The target was a tRNA methyltransferase from Bacillaceae, possibly a single domain of the enzyme. Its binding site was mostly helical, with aromatic and aliphatic side chains among charged and polar ones.

Target sequence: MGHLKIFQKIINHKINSITGRELLKYGKQFQISITNEQAEQIAAHLRGKNVNIFNDGERKNLINELANIVGNKKANEINRLFVSFTK

Starting sequence of the 90-residue minibinder: SLTPEQKELIVKLIDMLIDILIEALQLGELTMNDALDATYDFFKMVTGHPRKSAIAKKLVKAARRAHENGEGSNETILRKLKVKLQKVVL

Folding the sequences together gives this model.
Amino acid sequence: MGHLKIFQKIINHKINSITGRELLKYGKQFQISITNEQAEQIAAHLRGKNVNIFNDGERKNLINELANIVGNKKANEINRLFVSFTK
Amino acid sequence: SLTPEQKELIVKLIDMLIDILIEALQLGELTMNDALDATYDFFKMVTGHPRKSAIAKKLVKAARRAHENGEGSNETILRKLKVKLQKVVL
């Protein structure tokens, strides 16, 4: 449990501190195309929220909020990526 | 067994994890030993492959020895480990 808890803490910290530049990089890597403006809007939205993506309710709420920025299709693609960390 | 699509995804996930761990190390947010443990646990979880996981365990052990012996920076050691783990997936 300690190793999984450290892993979750690190991933959650990255999500809550991620920059627009990093979002563009990972978007290209995972073929989830977003604009520079969308990336900056997502980063600003995530700042300080302390979302726990390993909590299903918090993750689903975040994905709904991201859909307002990138649309439902891309938000669902992002959700599938988050779920990969939880199996 | 892993499909080509699963292998491609896992390779990308390993890349992203190692970047995240390097940043956390630079910020003093975890130790190198914790980063190495997280890398192995993640590899085992996402591949679900006993033989590949056994190889990954040996690779992580070698990276831990390099760290203990001062054989490179944490970043250098982790980036070399990343490439080796990605090869095990493919």

Binder helix 1 lay along target residues including K14, Y26, F30 and F85, while the following loop and helix 2 reached target H3, I6, F7, I10 and H13. All structures and outcomes were computed by a prediction model, and none was measured. Each candidate was built from and compared with the parent sequence, the best design up to that point.

## Candidate 1: D34F

D34F replaced a helix 2 aspartate that rested against target I6. The prediction was that the binder probably bound less tightly, and the change was dropped. The phenylalanine reached target H3, I6 and I10, so lost contact did not explain the decline.

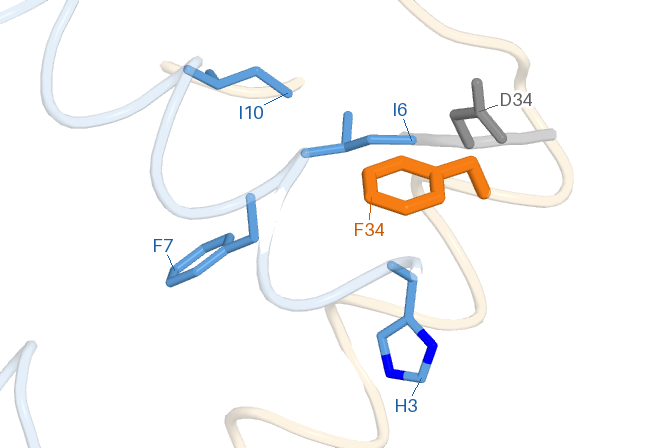
D34F, with the old side chain in gray, the new one in orange, and target H3, I6, F7 and I10 in blue. In every panel, a dashed line is a polar contact in that particular model; a bond that most other predictions lack is treated as absent in the text.

## Candidate 2: E29D

E29D shortened a loop glutamate that lay against target H13 and hydrogen-bonded to it. When assessed in the model, the candidate performed like the parent sequence, which was retained. The aspartate made no stable target contact, suggesting that the bond contributed little.

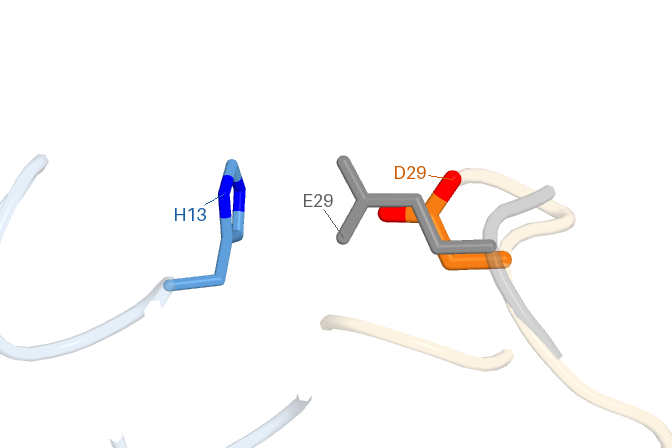
E29D beside target H13.

## Candidate 3: L21K

L21K put a lysine in place of a helix 1 leucine that contacted target I10. Against the target, this made for a far worse predicted binder, and it was discarded. The complex could not be modelled reliably. A charge may have disrupted hydrophobic packing at the interface or within the binder.

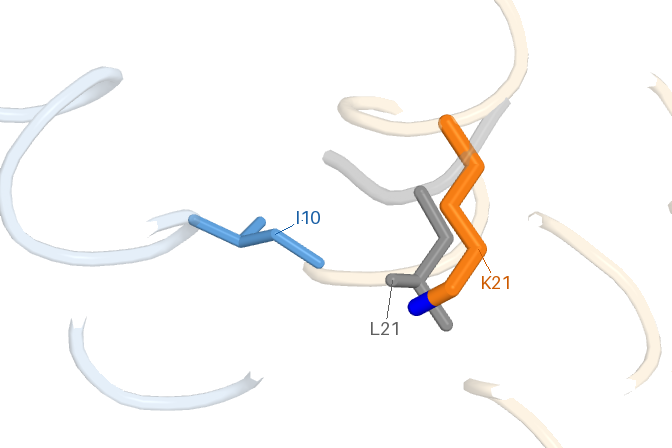
L21K with target I10.

## Candidate 4: K12W/D37Q

K12W/D37Q altered both interface helices. Binder K12 had hydrogen-bonded to target Q29 and lain against Q29 and F30, while binder D37 had hydrogen-bonded to target H3. The model suggested far lower affinity, and neither change was kept. No reliable binding geometry emerged, and the loss could not be assigned to either change.

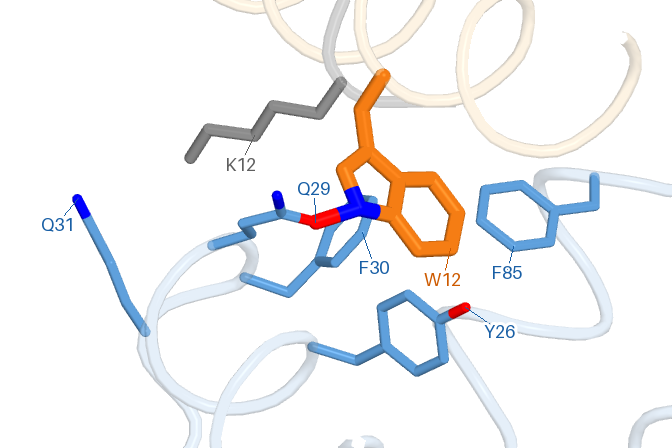
K12W with target Y26, Q29, F30, Q31 and F85.

## Candidate 5: D37H

D37H replaced the helix 2 aspartate that touched and hydrogen-bonded to target H3. As modelled, the binder probably bound about as tightly, so the parent sequence stood. The histidine only grazed target H3, implying that this bond was dispensable.

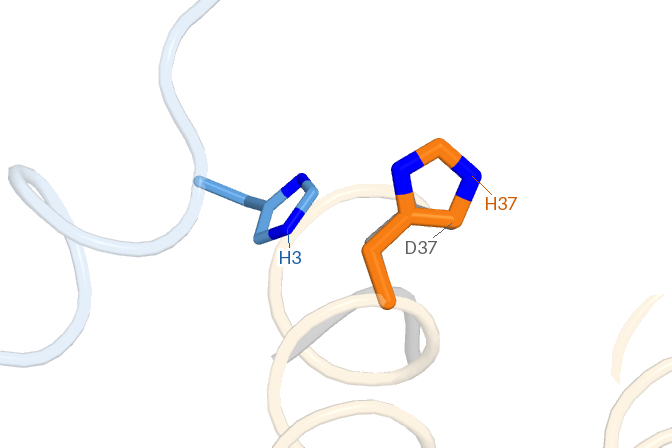
D37H beside target H3.

## Candidate 6: D19E

D19E lengthened a helix 1 aspartate that formed a salt bridge with target K25. On assessment, the candidate was predicted to match the parent sequence and was not adopted. The glutamate had no lasting target contact, and binder D41 lost its hydrogen bond to target H3. Neither interaction appeared essential.

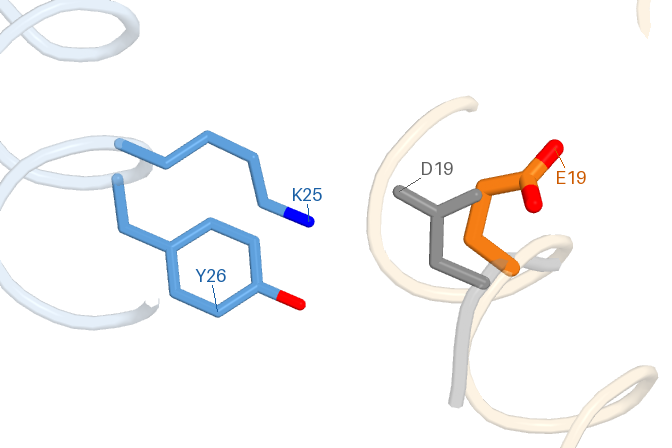
D19E with target K25 and Y26.

## Candidate 7: L9Y

L9Y exchanged a helix 1 leucine that rested on target F30 for tyrosine. This made for a far better predicted binder, which became the parent sequence.

The tyrosine kept the contact with target F30, reached target R80 and hydrogen-bonded to the backbone of target L81. Binder E5 gained a salt bridge with target R80, and binder L13 and M16 gained contacts with target S84 and L81, respectively. A ring tipped with a hydroxyl offers both nonpolar surface and a hydrogen bond, which likely anchored helix 1 against this part of the target.

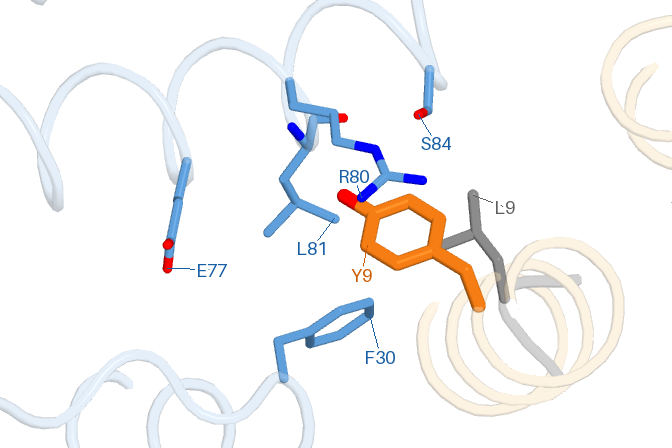
L9Y with target F30, E77, R80, L81 and S84.

## Candidate 8: Y9S

Y9S substituted serine for the tyrosine that engaged target F30, R80 and the L81 backbone. The model suggested much lower affinity, and tyrosine was retained. Serine made no steady target contact, and amid other shifts the bridge from binder E5 to target R80 disappeared. A hydroxyl was apparently insufficient without the reach and bulk of the ring.

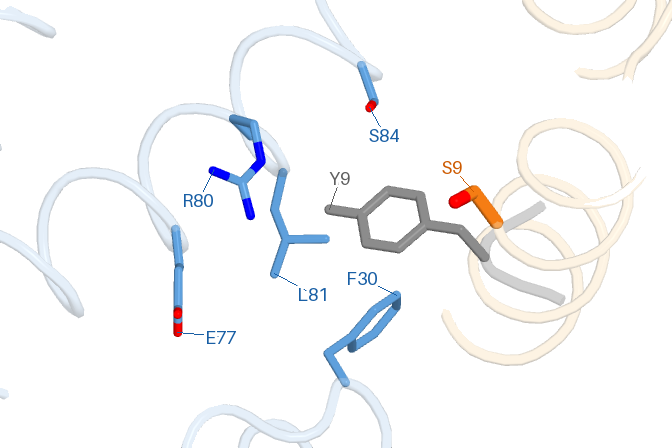
Y9S with target F30, E77, R80, L81 and S84.

## Candidate 9: D41Q/F42L

D41Q/F42L changed neighbours in helix 2, where the aspartate hydrogen-bonded to target H3 and the phenylalanine met target F7 and F85. By prediction, the binder probably bound far less tightly, and the pair was rejected.

The glutamine only brushed target H3, while the leucine still contacted both target rings. Binder E5 lost its salt bridge, and binder M45 lost contact with target F85. Leucine may have filled the aromatic cluster less well, but the changes were not tested separately.

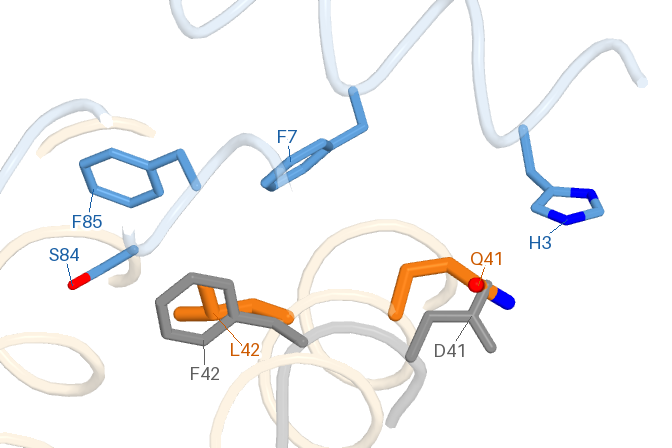
D41Q/F42L with target H3, F7, S84 and F85.

## Candidate 10: M16V/D19S

M16V/D19S shortened two helix 1 side chains. The methionine sat among target Y26, F30, L81 and F85, whereas the aspartate now only skimmed target K25 and Y26. Assessed computationally, the candidate underperformed the parent sequence and was set aside.

Valine no longer reached target L81, and serine had no stable partner. The binder also lost its E5 salt bridge and the bond from its K12 backbone to target Q29. Reduced reach at position 16 was a plausible but unisolated cause.

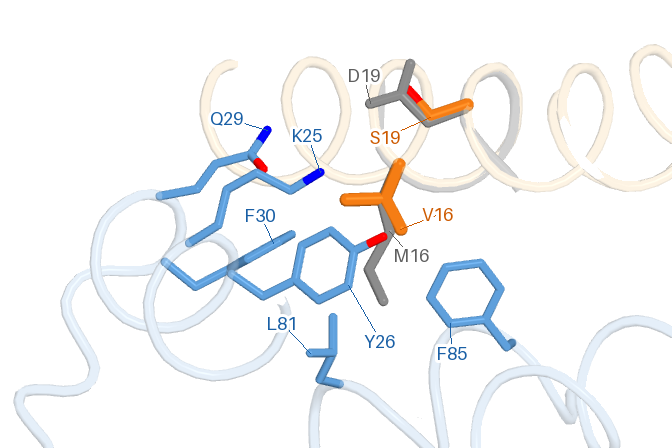
M16V/D19S with target K25, Y26, F30, L81 and F85.

## Candidate 11: A38I

A38I enlarged a helix 2 alanine that scarcely reached target F7. Against the target, it made for a better predicted binder and was carried forward. Isoleucine packed against the ring of target F7, probably filling nonpolar space that alanine had left open.

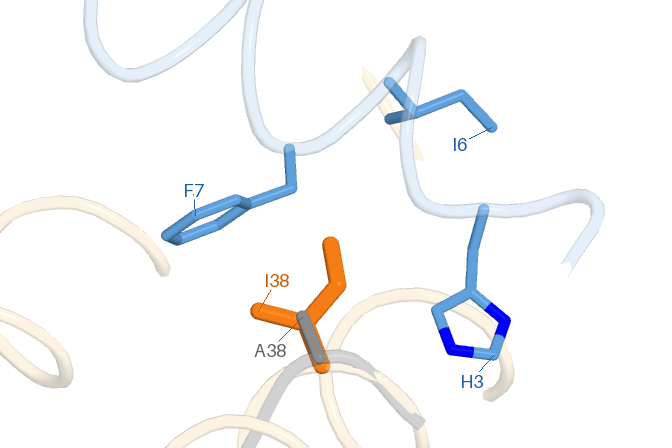
A38I with target H3, I6 and F7.

## Candidate 12: L30T/M45R

L30T/M45R replaced a loop leucine touching target I6 and I10 and a helix 2 methionine touching target F85 and K87. The model suggested higher affinity than before, and both changes entered the parent sequence.

Threonine retained contact with target I10. Arginine lay along target K87 and hydrogen-bonded to the backbone of target S84. Binder L17 gained contacts with target F7 and F85, and binder E29 bonded to target H13. A long hydrogen-bond donor may have suited the end of the target helix, although neither change could be credited alone.

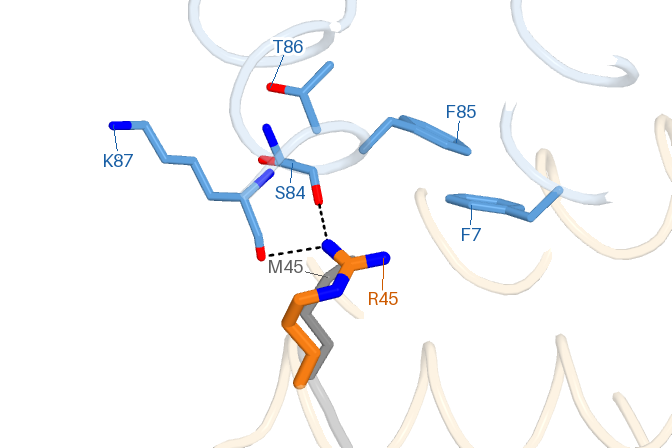
M45R with target F7, S84, F85, T86 and K87.

## Candidate 13: K12I/D41W

K12I/D41W replaced the lysine lying against target Q29 and F30 and an aspartate in marginal contact with target H3. In the model, the binder probably bound less tightly, so neither change was kept.

Isoleucine preserved the packing but not the backbone hydrogen bond to target Q29. Tryptophan covered target H3, L4 and F7, while binder E5, L17 and D37 lost interactions with target R80, F85 and H3, respectively. These losses may have outweighed the added surface, and either change could have caused them.

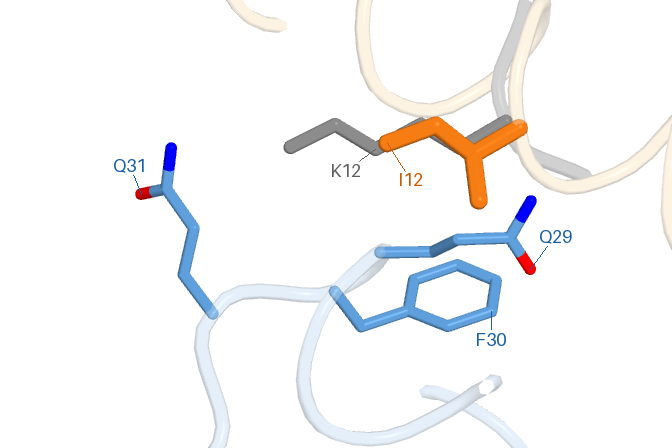
K12I with target Q29, F30 and Q31.

## Candidate 14: D37L

D37L put leucine in place of the helix 2 aspartate resting on target H3. Once assessed, the candidate was predicted to perform like the parent sequence, which remained in place. Leucine made the same contact, again suggesting that this position did not need a charge.

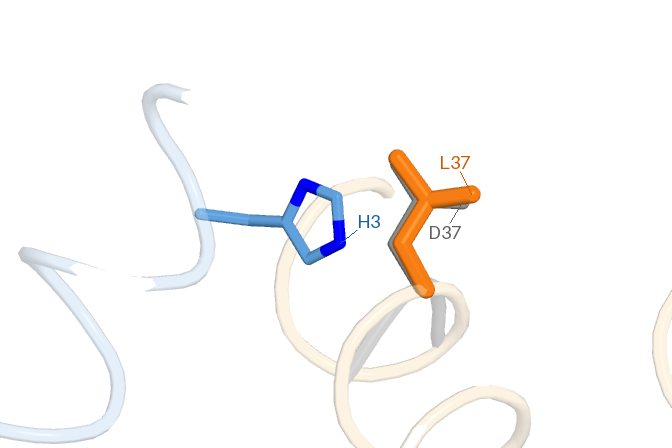
D37L beside target H3.

## Candidate 15: I20N

I20N introduced an amide where a helix 1 isoleucine contacted target I11 and K14. This made for a worse predicted binder and was not retained. Asparagine still met target K14 and hydrogen-bonded to target Y26, but lost target I11. The new bond seemingly did not compensate for the hydrophobic packing.

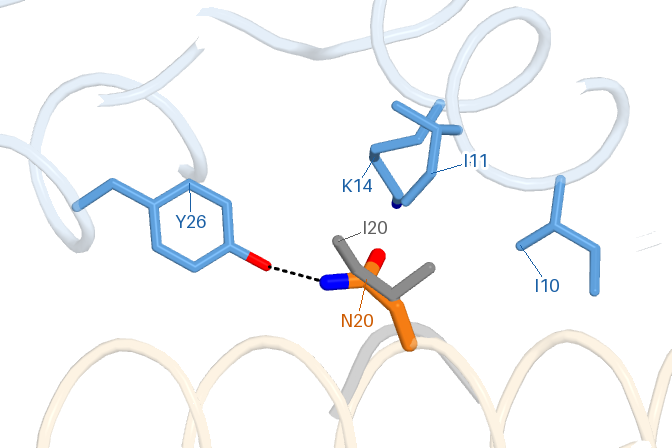
I20N with target I10, I11, K14 and Y26.

## Candidate 16: E29M/R65K

E29M/R65K changed the loop glutamate bonded to target H13 and a helix 3 arginine with no consistent target contact. The model suggested that affinity stayed about where it was, and the parent sequence was kept. Methionine lay across target K9, I10 and H13, the lysine made no steady contact, and binder L17 lost target F7. Gains and losses may have balanced.

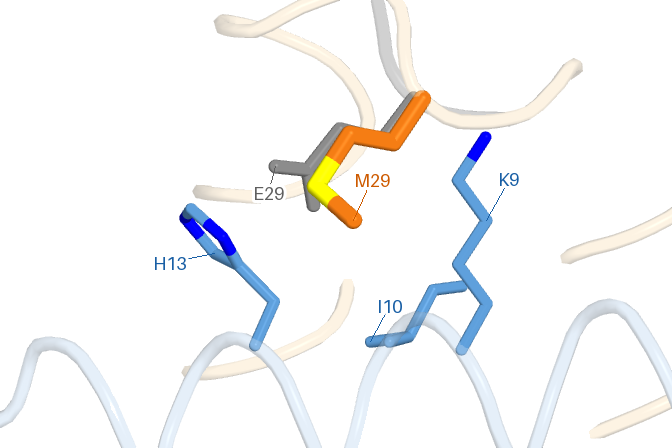
E29M with target K9, I10 and H13.

## Final design and target preferences

The best design carried L9Y/L30T/A38I/M45R. It was predicted to be a far better binder than the start, with a confidently modelled interface.

Final sequence: SLTPEQKEYIVKLIDMLIDILIEALQLGETTMNDALDITYDFFKRVTGHPRKSAIAKKLVKAARRAHENGEGSNETILRKLKVKLQKVVL

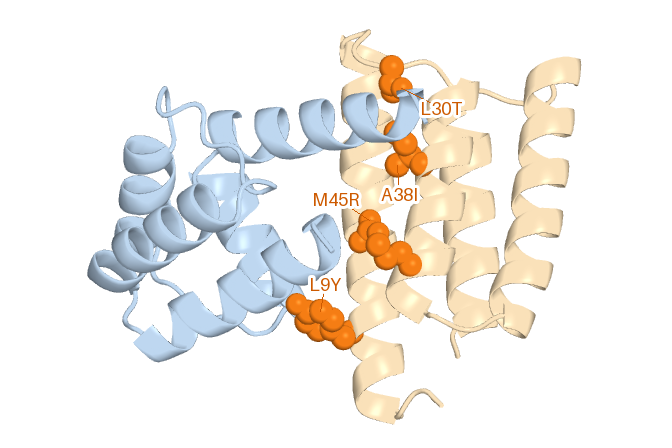
The final complex, with the target in pale blue, the binder in pale orange and side chains that differ from the start as orange spheres.

The predictions favored a hydrophobic binder face with hydrogen bonds to the target backbone. The clearest preference was for tyrosine at binder position 9, spanning target F30, R80 and L81. Aliphatic side chains were favored at binder positions 20, 21 and 38, near target I11, I10 and F7, respectively. Paired changes gave less direct support for a long nonpolar residue at 16, an aromatic ring at 42, lysine at 12, and arginine at 45 with threonine at 30.

Binder positions 19, 29 and 37 tolerated the loss of individual polar contacts. The predictions argued against a small residue at 9, a polar one at 20, a charge at 21 and phenylalanine at 34, where touching more of the target still gave a worse modelled binder.